# Minibinder variants against a DDE Tnp4 domain-containing protein

The starting design is a 66-residue minibinder that rests three helices against a mostly helical surface of its target, a DDE Tnp4 domain-containing protein from Entelegynae.

Starting design: PSPAETQAEIRRLQEKIRRMSQLLAMIEGDGDLMEFAKTDSGLRAIINGIEAALRKTKAELARAQQ

Target, possibly one domain of the full protein: MVIEYMPLPFRFGNKDVRIIVDCTEFPIQKPSSPMEQQLTFSRYKNTNTLKGMIGIMPNGAISFISPLYCGSISDKQLFLKSKLMDRLEPNDVVMTDKGFLVAEKLESIGCKLQCPIFLKDKIQFDVDEMVSNSQLSNMRVTVERAISRVKQYKYFEGALPYRCLPHVDKVFFIACMLCNFHTPLIQVT

In silico complex, binder last:
Amino acid sequence: MVIEYMPLPFRFGNKDVRIIVDCTEFPIQKPSSPMEQQLTFSRYKNTNTLKGMIGIMPNGAISFISPLYCGSISDKQLFLKSKLMDRLEPNDVVMTDKGFLVAEKLESIGCKLQCPIFLKDKIQFDVDEMVSNSQLSNMRVTVERAISRVKQYKYFEGALPYRCLPHVDKVFFIACMLCNFHTPLIQVT
Amino acid sequence: PSPAETQAEIRRLQEKIRRMSQLLAMIEGDGDLMEFAKTDSGLRAIINGIEAALRKTKAELARAQQ
């Protein structure tokens, strides 16, 4: 077997992804306070929301669940405020989508960012880049599937009323833990 | 399935039951959350869902042990 024909960047066994993260938003009833309306307004969803982040391990288990924040928060600020970085070690690889913009922050603690490689940035992908991008896409589908399961709970249906807000962090955590127990390939350690 | 595969499945189901039971106990021990559950149908549905998942998993375990 001649592995030397494959350059080192083309071997996935040399990089272990520690965690894959993505953000999600939950619509809320429009607040009465103009300041709360501004803090919770999400340009992406074009409505008032709360925003959270989940992280999964490569085996599909949810291993990180952030608090919920006012929906105007950027993915970058949410990532930083979530304190995920306090749980990372030097050389850990974090997968995000391109829009998180956290590469410099991760590098400051000796960690690495993995994002999709887009074809328009290159004339053509080589084989290792194509395989790497496909695996990242598959892991992101797993995160999106977990988020979708959380949102299927009746509690999150429609816009969350004001009376739910004091408990929503706890309910979000509970729903995420339930998703771990129902997924056949997810192992919670 | 081999005997080793059957025992691995039994251990997996037992651990799943243990962890779901712990989650339910945590919820039931949270007085503020339980008070909210009296009037919130969404949270009550989550609690009912945990209980249903426990029943289903216990039934799966019973079949695997036969």

In binder helix 1, K16, R19, M20 and L23 gather around target F181, while L23, M26 and I27 cover target I174. Helix 2 sets L33 and F36 against target H167, and helix 3 reaches target Y153 and L178. Two binder loop residues, D30 and D40, form salt bridges with target K170 and R163, respectively.

All structures and binding changes here are computed predictions, not measurements. Each variant is made from, and compared with, the best design so far, called the incumbent.

## D40L

Does predicted binding rise after D40L? No, it falls sharply. Binder D40 lies against target Y155 and pairs with R163. With leucine there, the binder has no reliable pose, probably because a hydrocarbon side chain cannot replace the salt bridge.

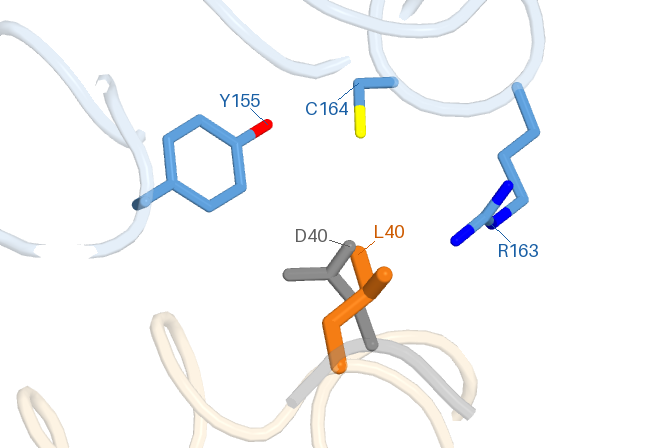
D40L is shown with the old side chain in gray, the new one in orange, and target Y155, R163 and C164 in blue. Dashes in these pictures mark polar contacts in a single prediction; a bond that most other predictions lack is treated as absent in the text.

## L33F and I50S

Is it true that L33F with I50S changes binding very little? No, predicted binding deteriorates. Binder F33 keeps leucine's contact with target H167 and adds K170, V171 and I174, but S50 only grazes target L178, where I50 sits snugly. The small, polar serine may cost more than the ring gains, though neither mutation is tested alone.

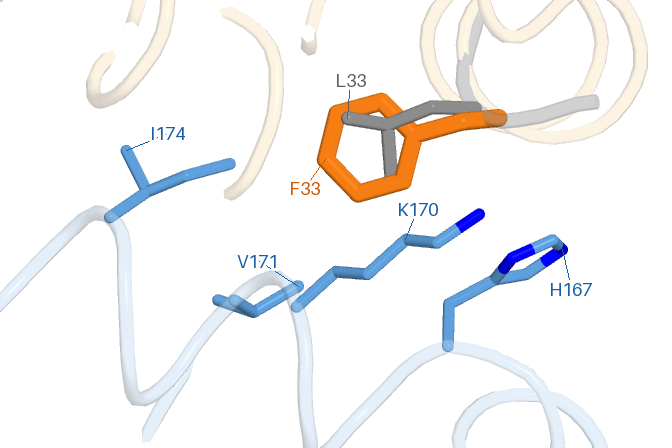
L33F is shown with target H167, K170, V171 and I174.

## I27Y and L33Y

What do I27Y and L33Y do to predicted affinity? They lower it greatly. Binder I27 and L33 meet target I174 and H167, respectively, whereas the variant cannot be placed with confidence. Two bulky, hydroxyl-bearing rings may be too much for this surface.

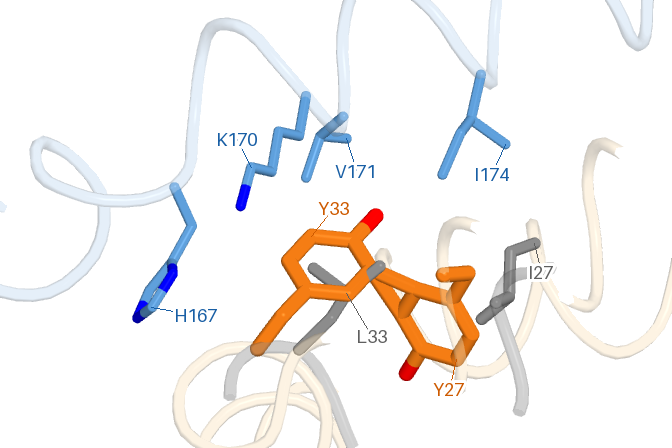
I27Y and L33Y are shown with target H167, K170, V171 and I174.

## I27S and D40K

What affinity change is expected for I27S with D40K? A large decrease, and no dependable pose emerges. Serine removes the hydrophobic bulk facing target I174, and lysine puts a positive charge where target R163 had an acidic partner. Either could be responsible.

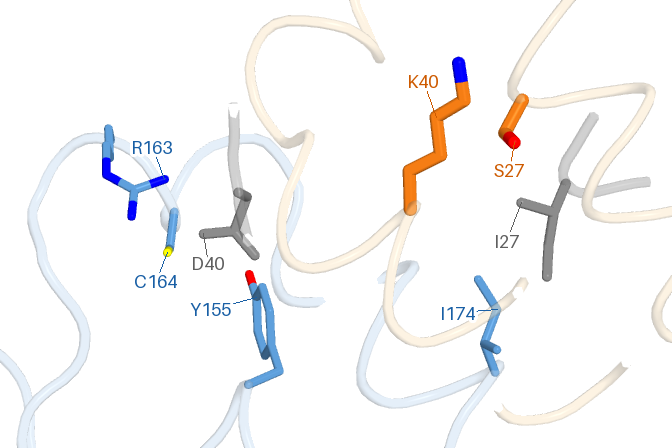
I27S and D40K are laid onto the incumbent's pose, with target Y155, R163, C164 and I174.

## L23K

Does L23K impair binding? Yes, modelled binding is impaired. Binder L23 nestles among target I174, M177, L178 and F181, while K23 contacts only target F173. A charged tip presumably suits that oily patch poorly.

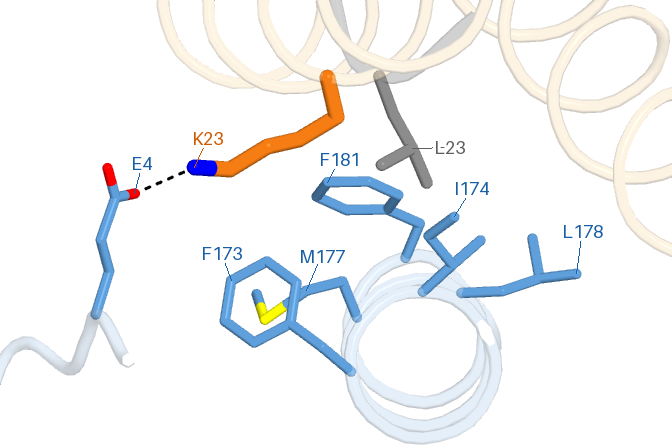
L23K is shown with target F173, I174, M177, L178 and F181.

## F36W and I46V

Is the variant with F36W and I46V expected to keep, gain or lose binding? It is likely to lose a great deal. Binder F36 fits among target Y155, R163, C164 and H167, and binder I46 touches target Y153. Tryptophan may crowd its site or valine may fall short, but the variant's pose is too uncertain to tell.

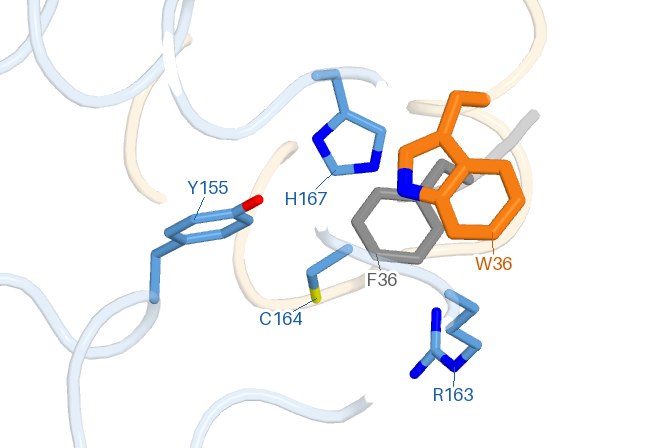
F36W is shown with target Y155, R163, C164 and H167.

## R19W

Does predicted binding rise after R19W? No, it stays about flat. Binder W19 keeps arginine's contact with target F181 and also reaches Y5 and M177. The wider footprint brings no evident benefit, so the starting design remains the incumbent.

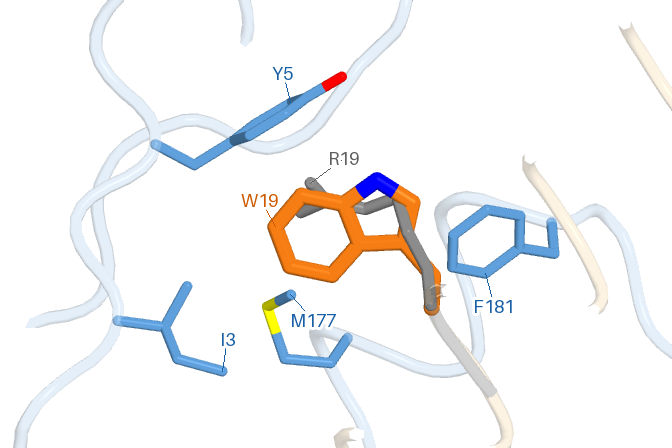
R19W is shown with target I3, Y5, M177 and F181, the old binder laid onto the new pose.

## S21R and F36Q

Is it true that S21R with F36Q changes binding very little? No, predicted binding improves, and both mutations carry forward. Binder position 21 makes no lasting target contact as either residue. At position 36, broad aromatic packing gives way to a hydrogen bond from glutamine to the backbone of target R163. That bond may help, but this variant cannot separate the two mutations.

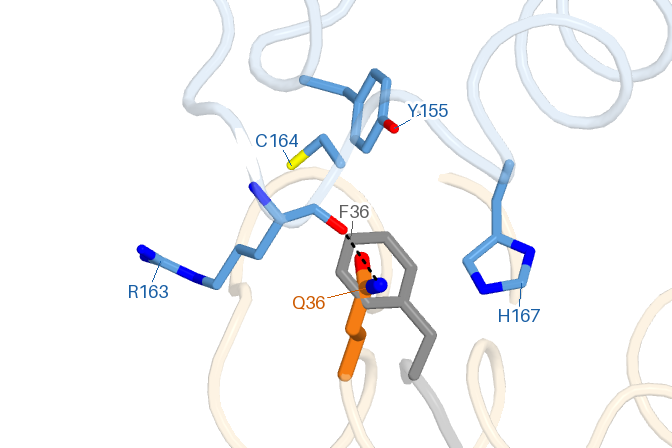
F36Q is shown with target Y155, R163, C164 and H167.

## L23M and M26V

What do L23M and M26V do to predicted affinity? They lower it. In the incumbent, both helix 1 positions touch target F173. Afterward neither does, although binder M23 picks up target I174 and L178. Uncovering the F173 ring is a plausible cost.

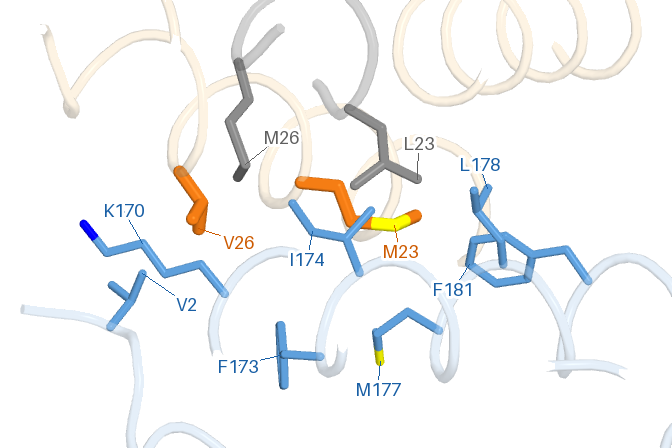
L23M and M26V are shown with target K170, F173, I174, M177, L178 and F181.

## M26R and I50Y

What affinity change is expected for M26R with I50Y? A steep decrease, leaving no trustworthy pose. Binder M26 lies across target K170, F173 and I174, and binder I50 meets target L178. Arginine could repel that lysine, and tyrosine could overfill the space beside the leucine.

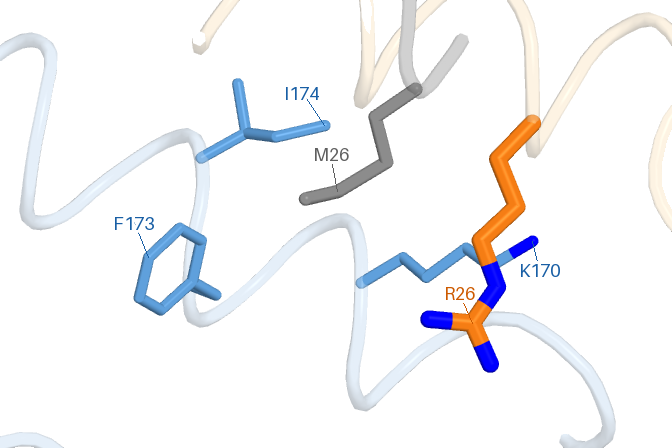
M26R is laid onto the incumbent's pose, with target K170, F173 and I174.

## M20I

Does M20I impair binding? No, it improves modelled binding and joins the incumbent. Both side chains touch target F181, but elsewhere binder L23 and I50 gain target I174 as binder M26 loses it, and binder I46 trades target Y155 for V171. The stiffer, beta-branched isoleucine may seat the helices more favorably.

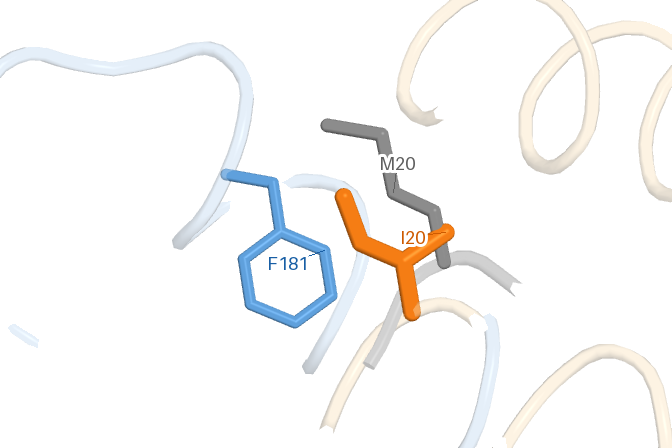
M20I is shown with target F181.

## Q36F and I46L

Is the variant with Q36F and I46L expected to keep, gain or lose binding? It is likely to lose binding. Binder F36 rests on target R163 and C164 without glutamine's hydrogen bond, while binder L46 keeps target Y153 and exchanges V171 for I174 and A175. The incumbent's hydrogen bond from binder D30 to target H167 also goes, so lost polar contacts may matter.

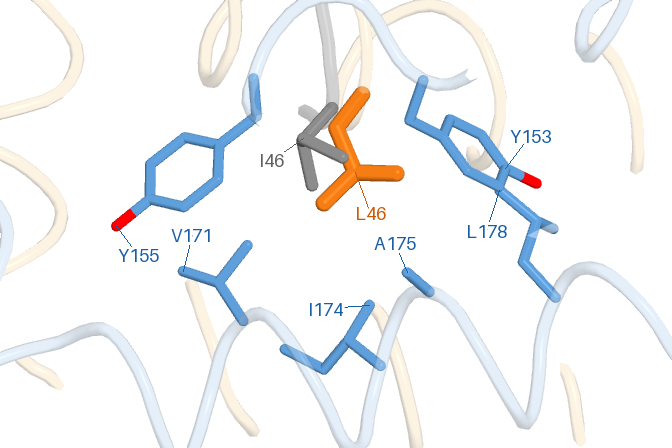
I46L is shown with target Y153, V171, I174 and A175.

## Q36F

Does predicted binding rise after Q36F alone? No, it falls. The ring meets target R163, C164 and H167, but the same hydrogen bonds disappear, and binder I46 and I50 release target V171 and I174, respectively. In this background, glutamine appears the better fit.

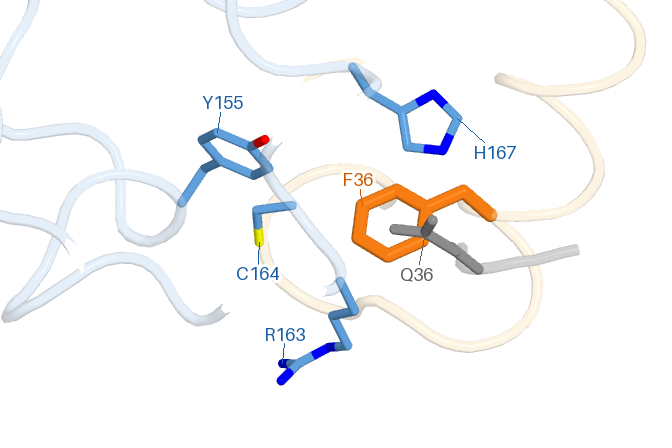
Q36F is shown with target Y155, R163, C164 and H167.

## D30Q

Is it true that D30Q changes binding very little? No, predicted binding deteriorates severely. From its loop, binder D30 forms a salt bridge with target K170 and a hydrogen bond with H167. Neutral Q30 still touches the lysine but makes neither bond, suggesting that the carboxylate is what counts.

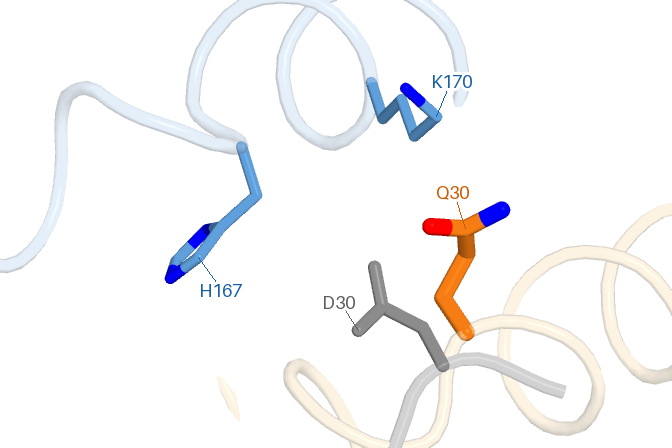
D30Q is shown with target H167 and K170.

## L33Q

What does L33Q do to predicted affinity? It lowers it greatly. Binder L33 leans on target H167, whereas Q33 merely brushes target K170 and the pose shifts. A nonpolar side chain here probably helps hold helix 2 in place.

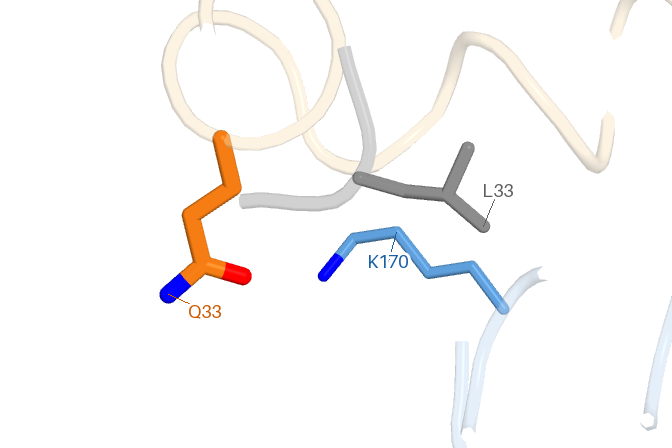
L33Q is shown with target K170, the old binder laid onto the new pose.

## Q36F and L43F

What affinity change is expected for Q36F with L43F? An increase, and this variant becomes the incumbent. In helix 3, binder L43 touches target Y155, while F43 instead reaches V171 and I174. Binder F36 gives up glutamine's hydrogen bond and covers target Y155, C164 and H167. Because Q36F alone loses to the same incumbent, L43F makes the difference, plausibly by laying a larger ring on hydrophobic surface.

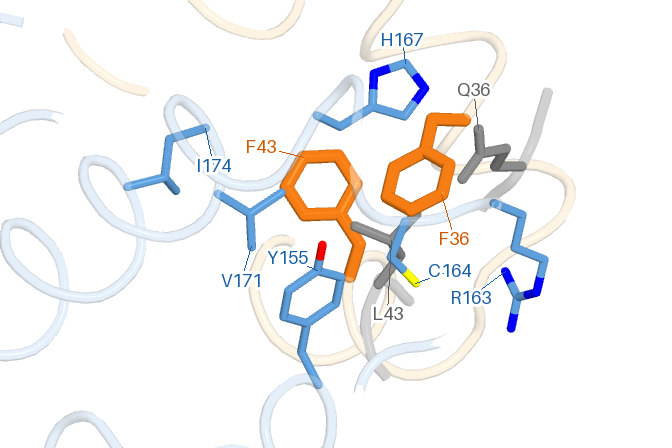
Q36F and L43F are shown with target Y155, R163, C164, H167, V171 and I174.

## R19T and L33R

Do R19T and L33R impair binding? Yes, modelled binding is badly impaired. Binder T19 retains contact with target F181, but binder K16 loses its hydrogen bond to that residue's backbone. Binder L33 now rests on target K170, so arginine, though it adds target H167, brings two positive charges together. Repulsion may contribute to the loss.

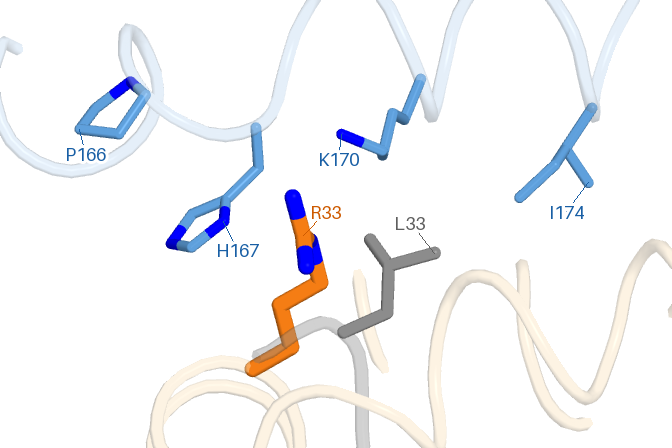
L33R is shown with target P166, H167, K170 and I174.

## I20L

Is the I20L variant expected to keep, gain or lose binding? It is likely to lose heavily. Leucine touches target F181 as isoleucine does, yet the hydrogen bond from binder K16 to the F181 backbone vanishes. Side-chain branching may tune how helix 1 sits, though the contacts do not fully explain so large a drop.

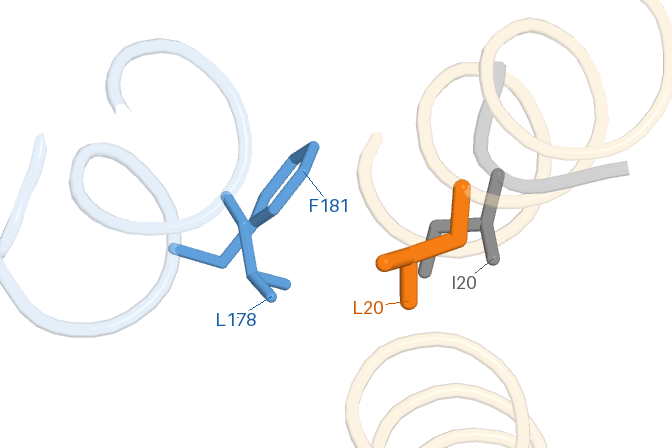
I20L is shown with target L178 and F181.

## The best design: M20I, S21R and L43F

The best design comes from the Q36F and L43F variant, and its predicted binding is far better than the starting design's. It carries M20I, S21R and L43F, with position 36 back at phenylalanine.

Final sequence: PSPAETQAEIRRLQEKIRRIRQLLAMIEGDGDLMEFAKTDSGFRAIINGIEAALRKTKAELARAQQ

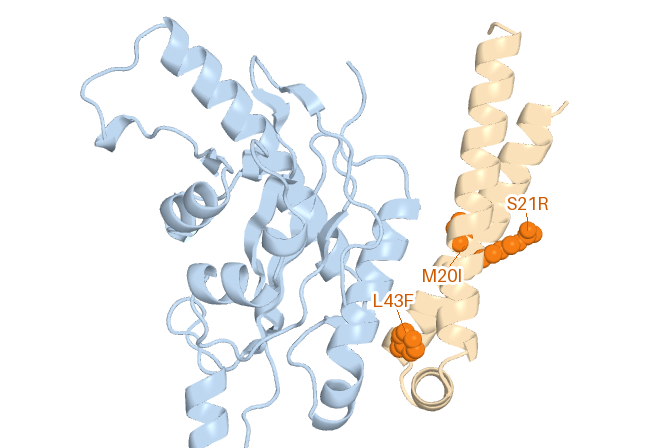
The final complex shows the target in pale blue and the binder in pale orange, with side chains that differ from the start as orange spheres.

## What this target wants from a binder

The predictions favor hydrophobic cover along the target helix from V171 to F181. That means isoleucine at binder position 20 against target F181, leucine at 23 on the neighboring patch, and phenylalanine at 43 over target V171 and I174. Binder M26, I27, I46 and I50 complete the nonpolar face, although they are tested only in paired mutations.

Around this core, the predictions favor aspartates at binder positions 30 and 40, facing target K170 and R163, along with leucine at 33 and an intact hydrogen bond from binder K16 to the target F181 backbone. Binder position 36 depends on context: glutamine beats phenylalanine alongside L43, yet phenylalanine serves well alongside F43. Position 19 accepts tryptophan without benefit.

The predictions argue against neutralizing either aspartate, putting polar or charged side chains at binder positions 23 or 33, and treating leucine as interchangeable with isoleucine at position 20.